Interviewer: A tryptophan stands out on one helix of our target, a DUF6438 domain-containing protein from Gemmataceae.

The target sequence is: VRQPEACEGRMPDLWEELYRGAPFPQGHEHPAWRTMDEYQDISHGITQVGIARSACFGECPVYDAVIHASGVVQYSGRMYVPRVGDHRGRVALYGFQRLAQFICGTRFWDLAPHYDFRDAVVSDAPRSCVLVATADRRKLVSNYADAGPPELWAIAELIDLLLQGVEWEQKQAEPGAAPDTAR

The starting minibinder, 68 residues long, is: MFEKAKKILEEKGEEDPREAFKEAYAVGKDEYQEFRRNNPDASSEEVEEVKREFIDILTDFLMRNFAR

This is the structural model for those sequences.
Amino acid sequence: VRQPEACEGRMPDLWEELYRGAPFPQGHEHPAWRTMDEYQDISHGITQVGIARSACFGECPVYDAVIHASGVVQYSGRMYVPRVGDHRGRVALYGFQRLAQFICGTRFWDLAPHYDFRDAVVSDAPRSCVLVATADRRKLVSNYADAGPPELWAIAELIDLLLQGVEWEQKQAEPGAAPDTAR
Amino acid sequence: MFEKAKKILEEKGEEDPREAFKEAYAVGKDEYQEFRRNNPDASSEEVEEVKREFIDILTDFLMRNFAR
């Protein structure tokens, strides 16, 4: 019988490796907001939400993305995804607001750093890693084979929903070009 | 809008909320794509309203089932 459990963080921290040297937006990524109160209302204090998904035995999508409270999205698609390579885009702030609201309604900050199945060896299953950051803290939660609590799964799915609505920037410099709509 | 996705959540959401979400998500994506095909001249405001409805339907479901 498989039972999900919290695990100590002995596993490699996939997200830290993905973010080694990665640019995290600083205040310049919020040029459209007028006040900090307006920004806080939209973000619920959350500045970034991210997802990484690893390979499995089979055709599991492999990618990572960070959605910033400014609406900026940074994305890298590796395998079994419709969009491969490094891309930047934008998500509607309303979508970020709903994601942040949902996260605040969970006990995300109380979750363990890693979840796996203790009583059985589960091999070749995908791992996901969710990042949530505020101005003064960040938390990464790794979830192997969906062993973690259901709200962790739900956060990851809502991030994926938002990624479907991203307006991706085109690679060539075309002044005034409109980005693509949801795919 | 999103009547098929909403019906899936209504019919399957209590028994198997994770599977209901996955199915509604996939079906809702198809409904959105159909909207775009049938309304290529929709204004930015119309498209944004449809996107918000999709987000709200799915987020409200997640809130009911996986948050306080």
């Amino acid at each position: 019988v498989r039972q999900p459990e919290a695990c100590e963080g002995r596993m490699p921290d996939l997200w830290e490796e993905l973010y080694r040297g990665a640019p995290f937006p600083q205040g310049h990524e919020h040029p459209a907001w007028r006040t900090m109160d307006e920004y806080q209302d939209i973000s619920h204090g959350i500045t970034q939400v991210g997802i990484a998904r690893s390979a499995c035995f089979g055709e599991c999508p492999v990618y990572d993305a960070v959605i910033h409270a400014s609406g900026v999205v940074q994305y890298s698609g590796r395998m079994y995804v419709p969009r491969v390579g490094d891309h930047r885009g934008r998500v509607a702030l309303y979508g970020f607001q709903r994601l942040a609201q949902f996260i605040c309604g969970t006990r995300f900050w109380d979750l363990a750093p890693h979840y796996d199945f203790r009583d059985a060896v589960v091999s070749d299953a995908p791992r996901s890693c969710v990042l949530v950051a505020t101005a003064d803290r960040r938390k990464l939660v790794s979830n192997y084979a969906d062993a973690g609590p259901p709200e962790l799964w739900a956060i990851a799915e809502l991030i994926d929903l938002l990624l479907q609505g991203v307006e991706w920037e085109q690679k060539q410099a075309e002044p005034g070009a409109a980005p693509d709509t949801a795919r | 809008m999103f009547e098929k996705a909403k019906k899936i959540l209504e019919e399957k959401g209590e028994e198997d909320p994770r599977e209901a979400f996955k199915e509604a998500y996939a079906v809702g994506k198809d409904e959105y794509q159909e909207f775009r095909r049938n309304n290529p001249d929709a204004s930015s405001e119309e498209v944004e309203e449809v996107k918000r409805e999709f987000i709200d339907i799915l987020t409200d479901f997640l809130m009911r089932n996986f948050a306080r």

How is each replacement in the binder judged?

Designer: Structures and effects alike come from prediction, with nothing measured in a lab. Each round is compared with the parent sequence, the best design up to that point.

Interviewer: If we introduce D60→E, should we expect the binder to improve?

Designer: No, expect a decline. D60, on the binder's third helix, forms a salt bridge with target R98. Glutamate keeps the charge but only grazes R98, and the binder shifts, so side-chain length seems to matter.

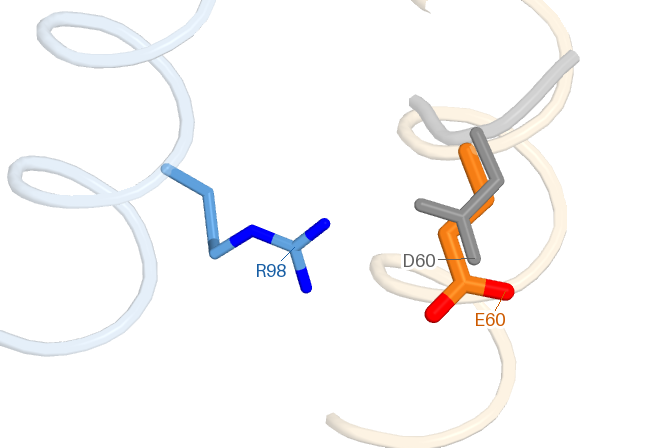
D60→E beside target R98, with the old side chain gray, the new one orange and the target's residues blue. Only one of the repeated predictions is pictured each time, with dashes for its possible hydrogen bonds; the discussion ignores those that don't recur across predictions.

Interviewer: In what direction, if any, would K29→W move binding?

Designer: Upward, by prediction. On the second helix, K29 hardly reaches target Q164, whereas tryptophan rests against it and the binder repositions. The broad ring probably offers more surface. W29 joins the parent sequence.

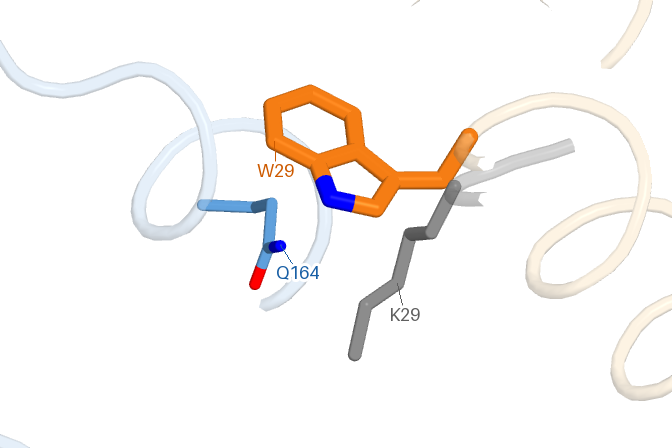
K29→W beside target Q164.

Interviewer: I'm worried D56→R with L58→P might wreck binding. Should I be?

Designer: Yes, binding is predicted to worsen. D56 hydrogen-bonds to target Y94 and pairs with target R98; arginine loses both interactions and brings a like charge. Proline still meets target L161, as leucine does, but may strain the third helix. Either could be responsible.

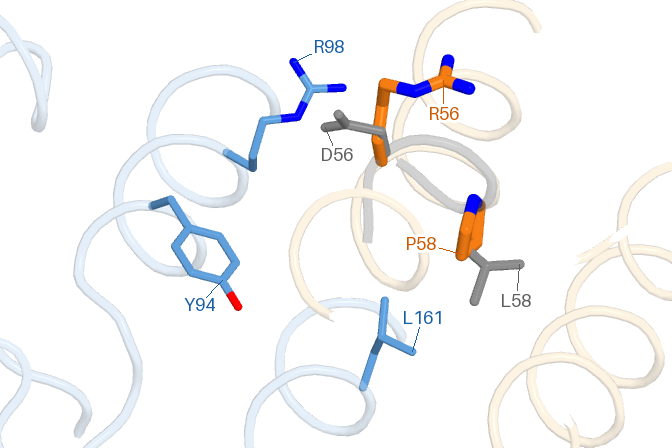
D56→R and L58→P with target Y94, R98 and L161.

Interviewer: Suppose someone swaps in I55→M. Is that an upgrade?

Designer: No, a predicted downgrade. This third-helix side chain moves from target R98 to L161 and L162, while binder F66 loses touch with target E151. The more rigid, branched isoleucine may simply fit better.

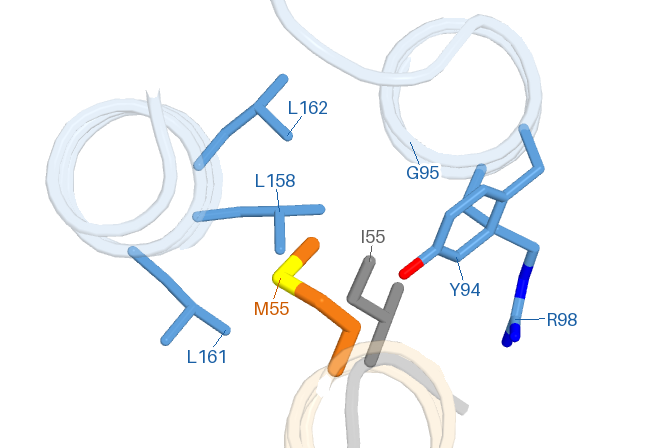
I55→M among target Y94, R98, L161 and L162.

Interviewer: Could E48→F with F66→M weaken the interaction?

Designer: Yes, it is predicted to weaken greatly, and the binder cannot be placed reliably. In the parent's third helix, E48 only brushes target A92, while F66 nestles among target F102, P150, E151, A154 and that tryptophan, W153. Losing the F66 ring is a plausible cause, but the replacements aren't separated.

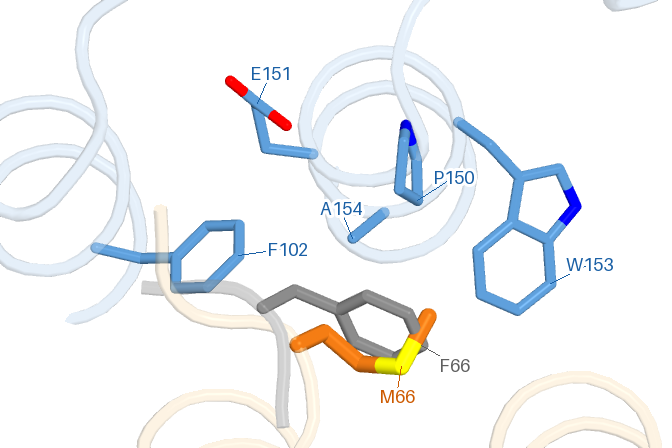
F66→M overlaid on the parent's pose, with target F102, P150 and W153.

Interviewer: How does E48→P compare with the parent sequence?

Designer: It probably underperforms by a wide margin. The faint contact with target A92 goes, and binder K51 gains a hydrogen bond to the backbone of target G165. Those contacts don't explain the drop; proline may disturb the helix.

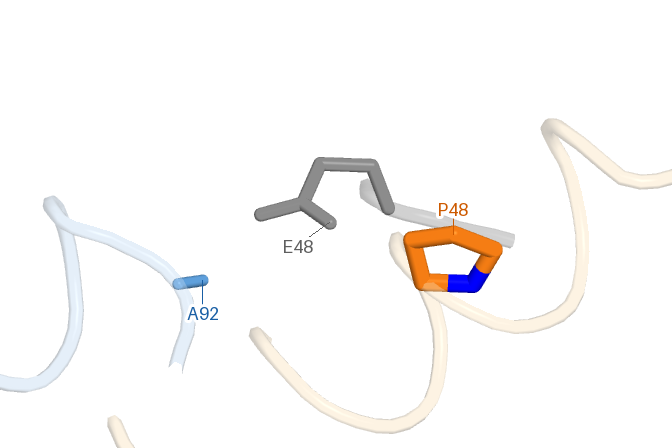
E48→P near target A92.

Interviewer: Should we expect an improvement from Y25→A?

Designer: No, expect a steep decline, with no dependable binding geometry. Y25 reaches from the second helix to target L161 and Q164. Alanine is presumably too short to engage either.

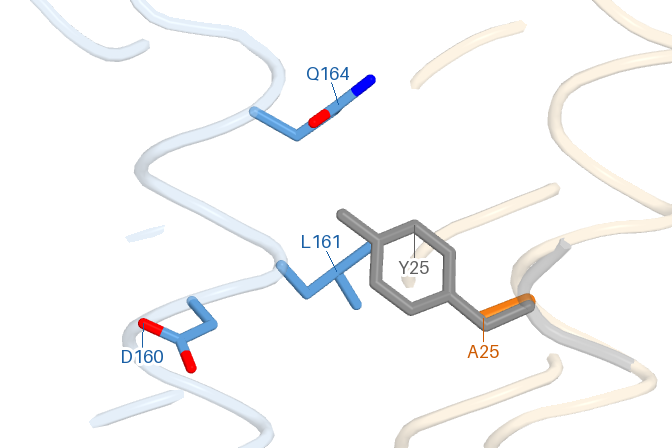
Y25→A overlaid on the parent's pose, with target D160, L161 and Q164.

Interviewer: Which way would L58→M with T59→D move binding?

Designer: Sharply downward in the prediction, leaving the binder's position uncertain. In the parent, L58 lies against target L161 and T59 against target R98. Aspartate might seem to suit arginine, but target F102 and L158 are nearby, and burying a charge there could be costly. The methionine may contribute too.

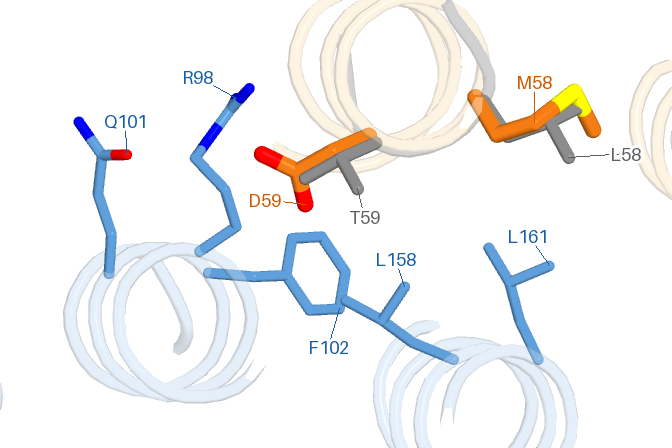
L58→M and T59→D overlaid on the parent's pose, with target R98, F102, L158 and L161.

Interviewer: Should I worry about K22→Y with L62→R?

Designer: Yes, binding is predicted to be far worse, and no convincing complex emerges. K22, on the second helix, merely skims target W153, but L62, on the third, sits among target F102, A154 and L158. That oily patch seems a poor home for arginine, though the tyrosine's share is unknown.

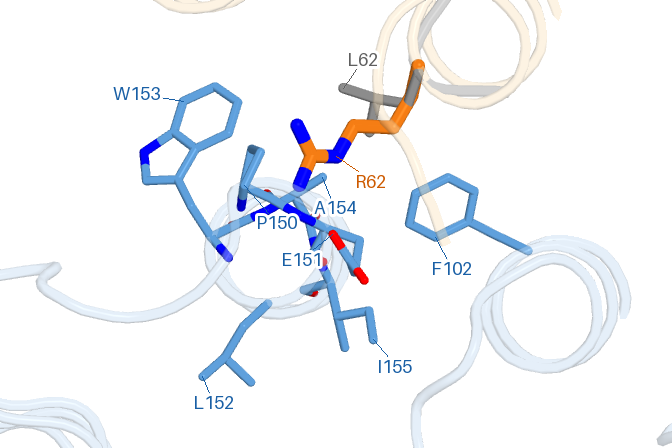
L62→R overlaid on the parent's pose, with target F102, W153 and A154.

Interviewer: Would L62→A with M63→A be an upgrade?

Designer: No, a large predicted downgrade, again without a trustworthy placement. L62 fills that same patch, and M63 leans on target Q101 and F102. Trimming both likely removes too much nonpolar surface.

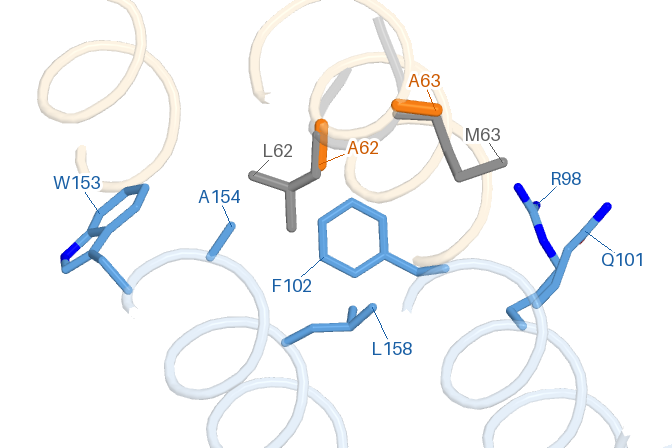
L62→A and M63→A overlaid on the parent's pose, with target Q101, F102, A154 and L158.

Interviewer: Could R18→K with F21→Y weaken the interaction?

Designer: Unlikely; it is expected to strengthen. Before and after, both second-helix positions touch target W153, and position 21 also meets target E157. Binder F66 loses target E151. The charge and the aromatic ring are conserved, and the contacts don't explain the gain. Both replacements enter the parent sequence.

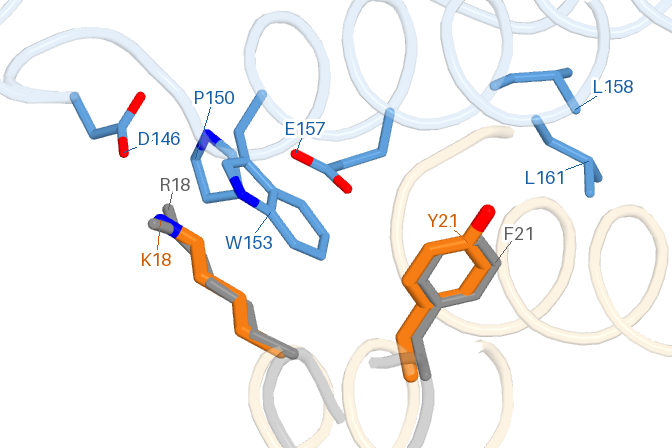
R18→K and F21→Y with target D146, W153 and E157.

Interviewer: How does Y25→D with M63→L measure up?

Designer: It probably matches the parent sequence, which stays unchanged. Aspartate gives up target L161 but keeps tyrosine's hydrogen bond to target Q164, and binder K22 gains a salt bridge with target E157. Leucine covers target F102 as methionine does. Given the alanine result, reaching Q164 may matter more at position 25 than having a ring.

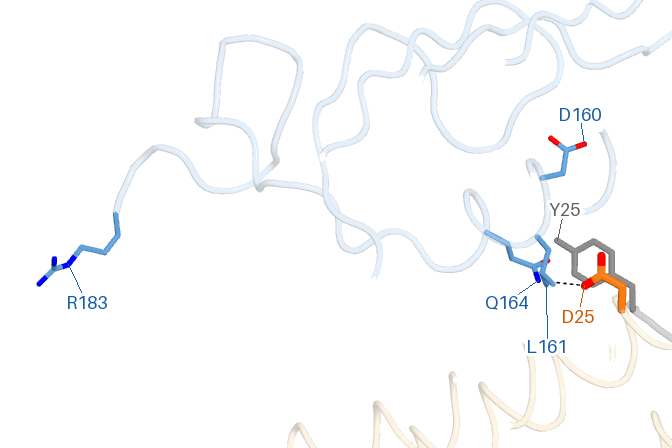
Y25→D with target D160, L161 and Q164.

Interviewer: If we introduce W29→N and A67→N, should the binder improve?

Designer: No, expect no meaningful change, so neither is kept. N29 trades ring packing for a hydrogen bond to target Q164, perhaps another way of holding the same residue. In the binder's closing loop, N67 retains alanine's contacts with target F102 and G105 and adds a hydrogen bond to the F102 backbone. Opposing effects could also be cancelling.

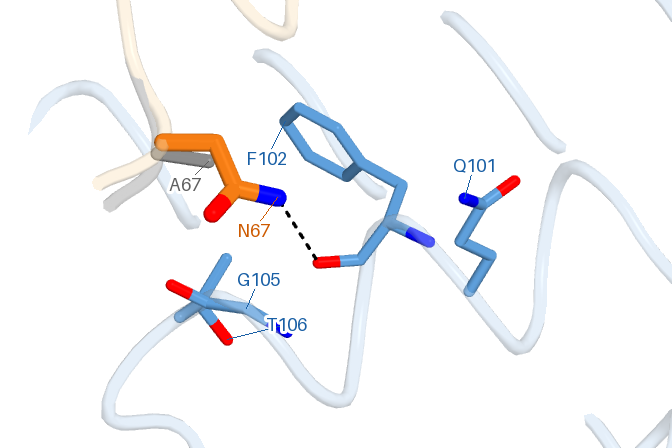
A67→N with target F102 and G105.

Interviewer: In what direction would F54→Y with T59→F take binding?

Designer: Upward, as modelled, and both join the parent sequence. Y54 settles against target L161, which F54 scarcely reaches. T59 touches target R98 and L158; phenylalanine extends that to L99, F102, L161 and L162, a nonpolar surface suited to its ring. Elsewhere, binder K51 hydrogen-bonds to the backbone of target G165, while binder I55 and L62 pick up target Y94 and A154, respectively. Fuller packing may explain the gain, but neither replacement can claim it alone.

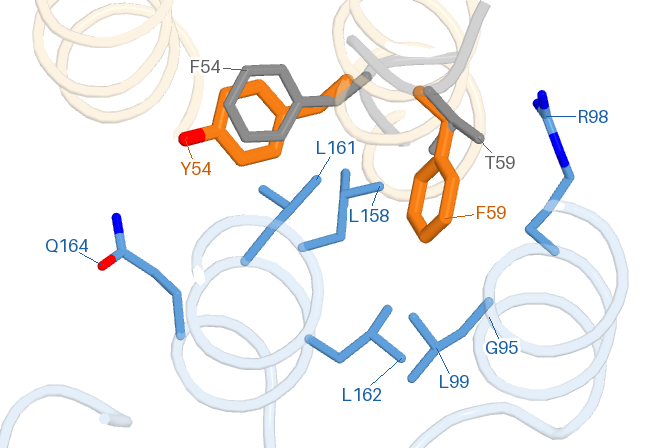
F54→Y and T59→F with target R98, L99, L158, L161 and L162.

Interviewer: I'm worried about F59→V. Should I be?

Designer: No, it seems to leave predicted binding alone. Valine keeps only target R98 and L158. Binder I55 moves from target Y94 and L161 to R98, binder K51 loses its backbone hydrogen bond, and binder Y25 gains one to target D160. The large ring appears dispensable, although the parent sequence keeps F59.

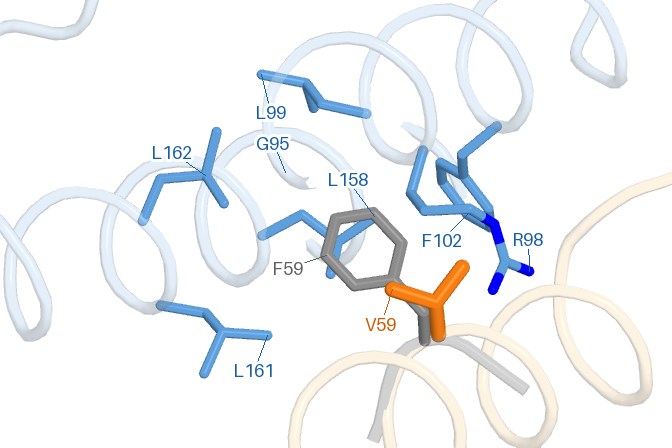
F59→V with target R98, L99, F102 and L158.

Interviewer: Which design comes out best overall?

Designer: The one carrying R18→K, F21→Y, K29→W, F54→Y and T59→F. It is predicted to be far better than the start, with a confidently modelled interface.

Its sequence is: MFEKAKKILEEKGEEDPKEAYKEAYAVGWDEYQEFRRNNPDASSEEVEEVKREYIDILFDFLMRNFAR

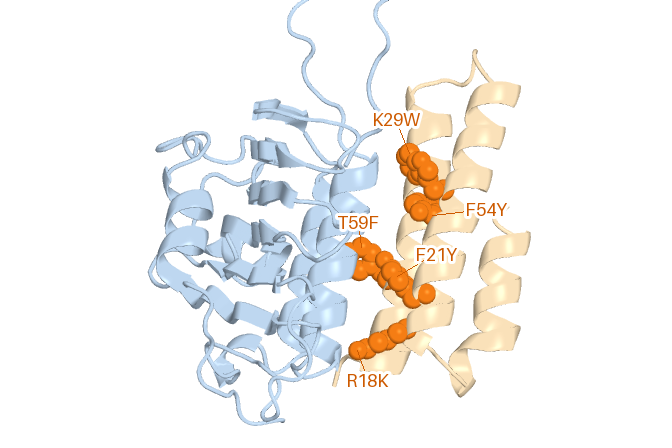
The whole final complex, with the target pale blue, the binder pale orange and side chains that differ from the start as orange spheres.

Interviewer: So what does this target want from a binder?

Designer: The predictions favor a third helix that lays nonpolar side chains across target F102, A154, L158 and L161. That means I55, L58, L62 and F66, with tyrosine at 54, phenylalanine or valine at 59, and methionine or apparently leucine at 63. Beside them, the short acids D56 and D60 pair with target R98.

On the second helix, they favor K18 and Y21 together against target W153, and side chains at 25 and 29 that engage target Q164 by packing or hydrogen bonding.

They disfavor alanine at 25, methionine at 55, glutamate at 60 and proline in the third helix. On the evidence of paired replacements only, they also argue against reversing the charge at 56, putting a charge at 59 or 62, trimming 62 and 63 together, or removing the ring at 66.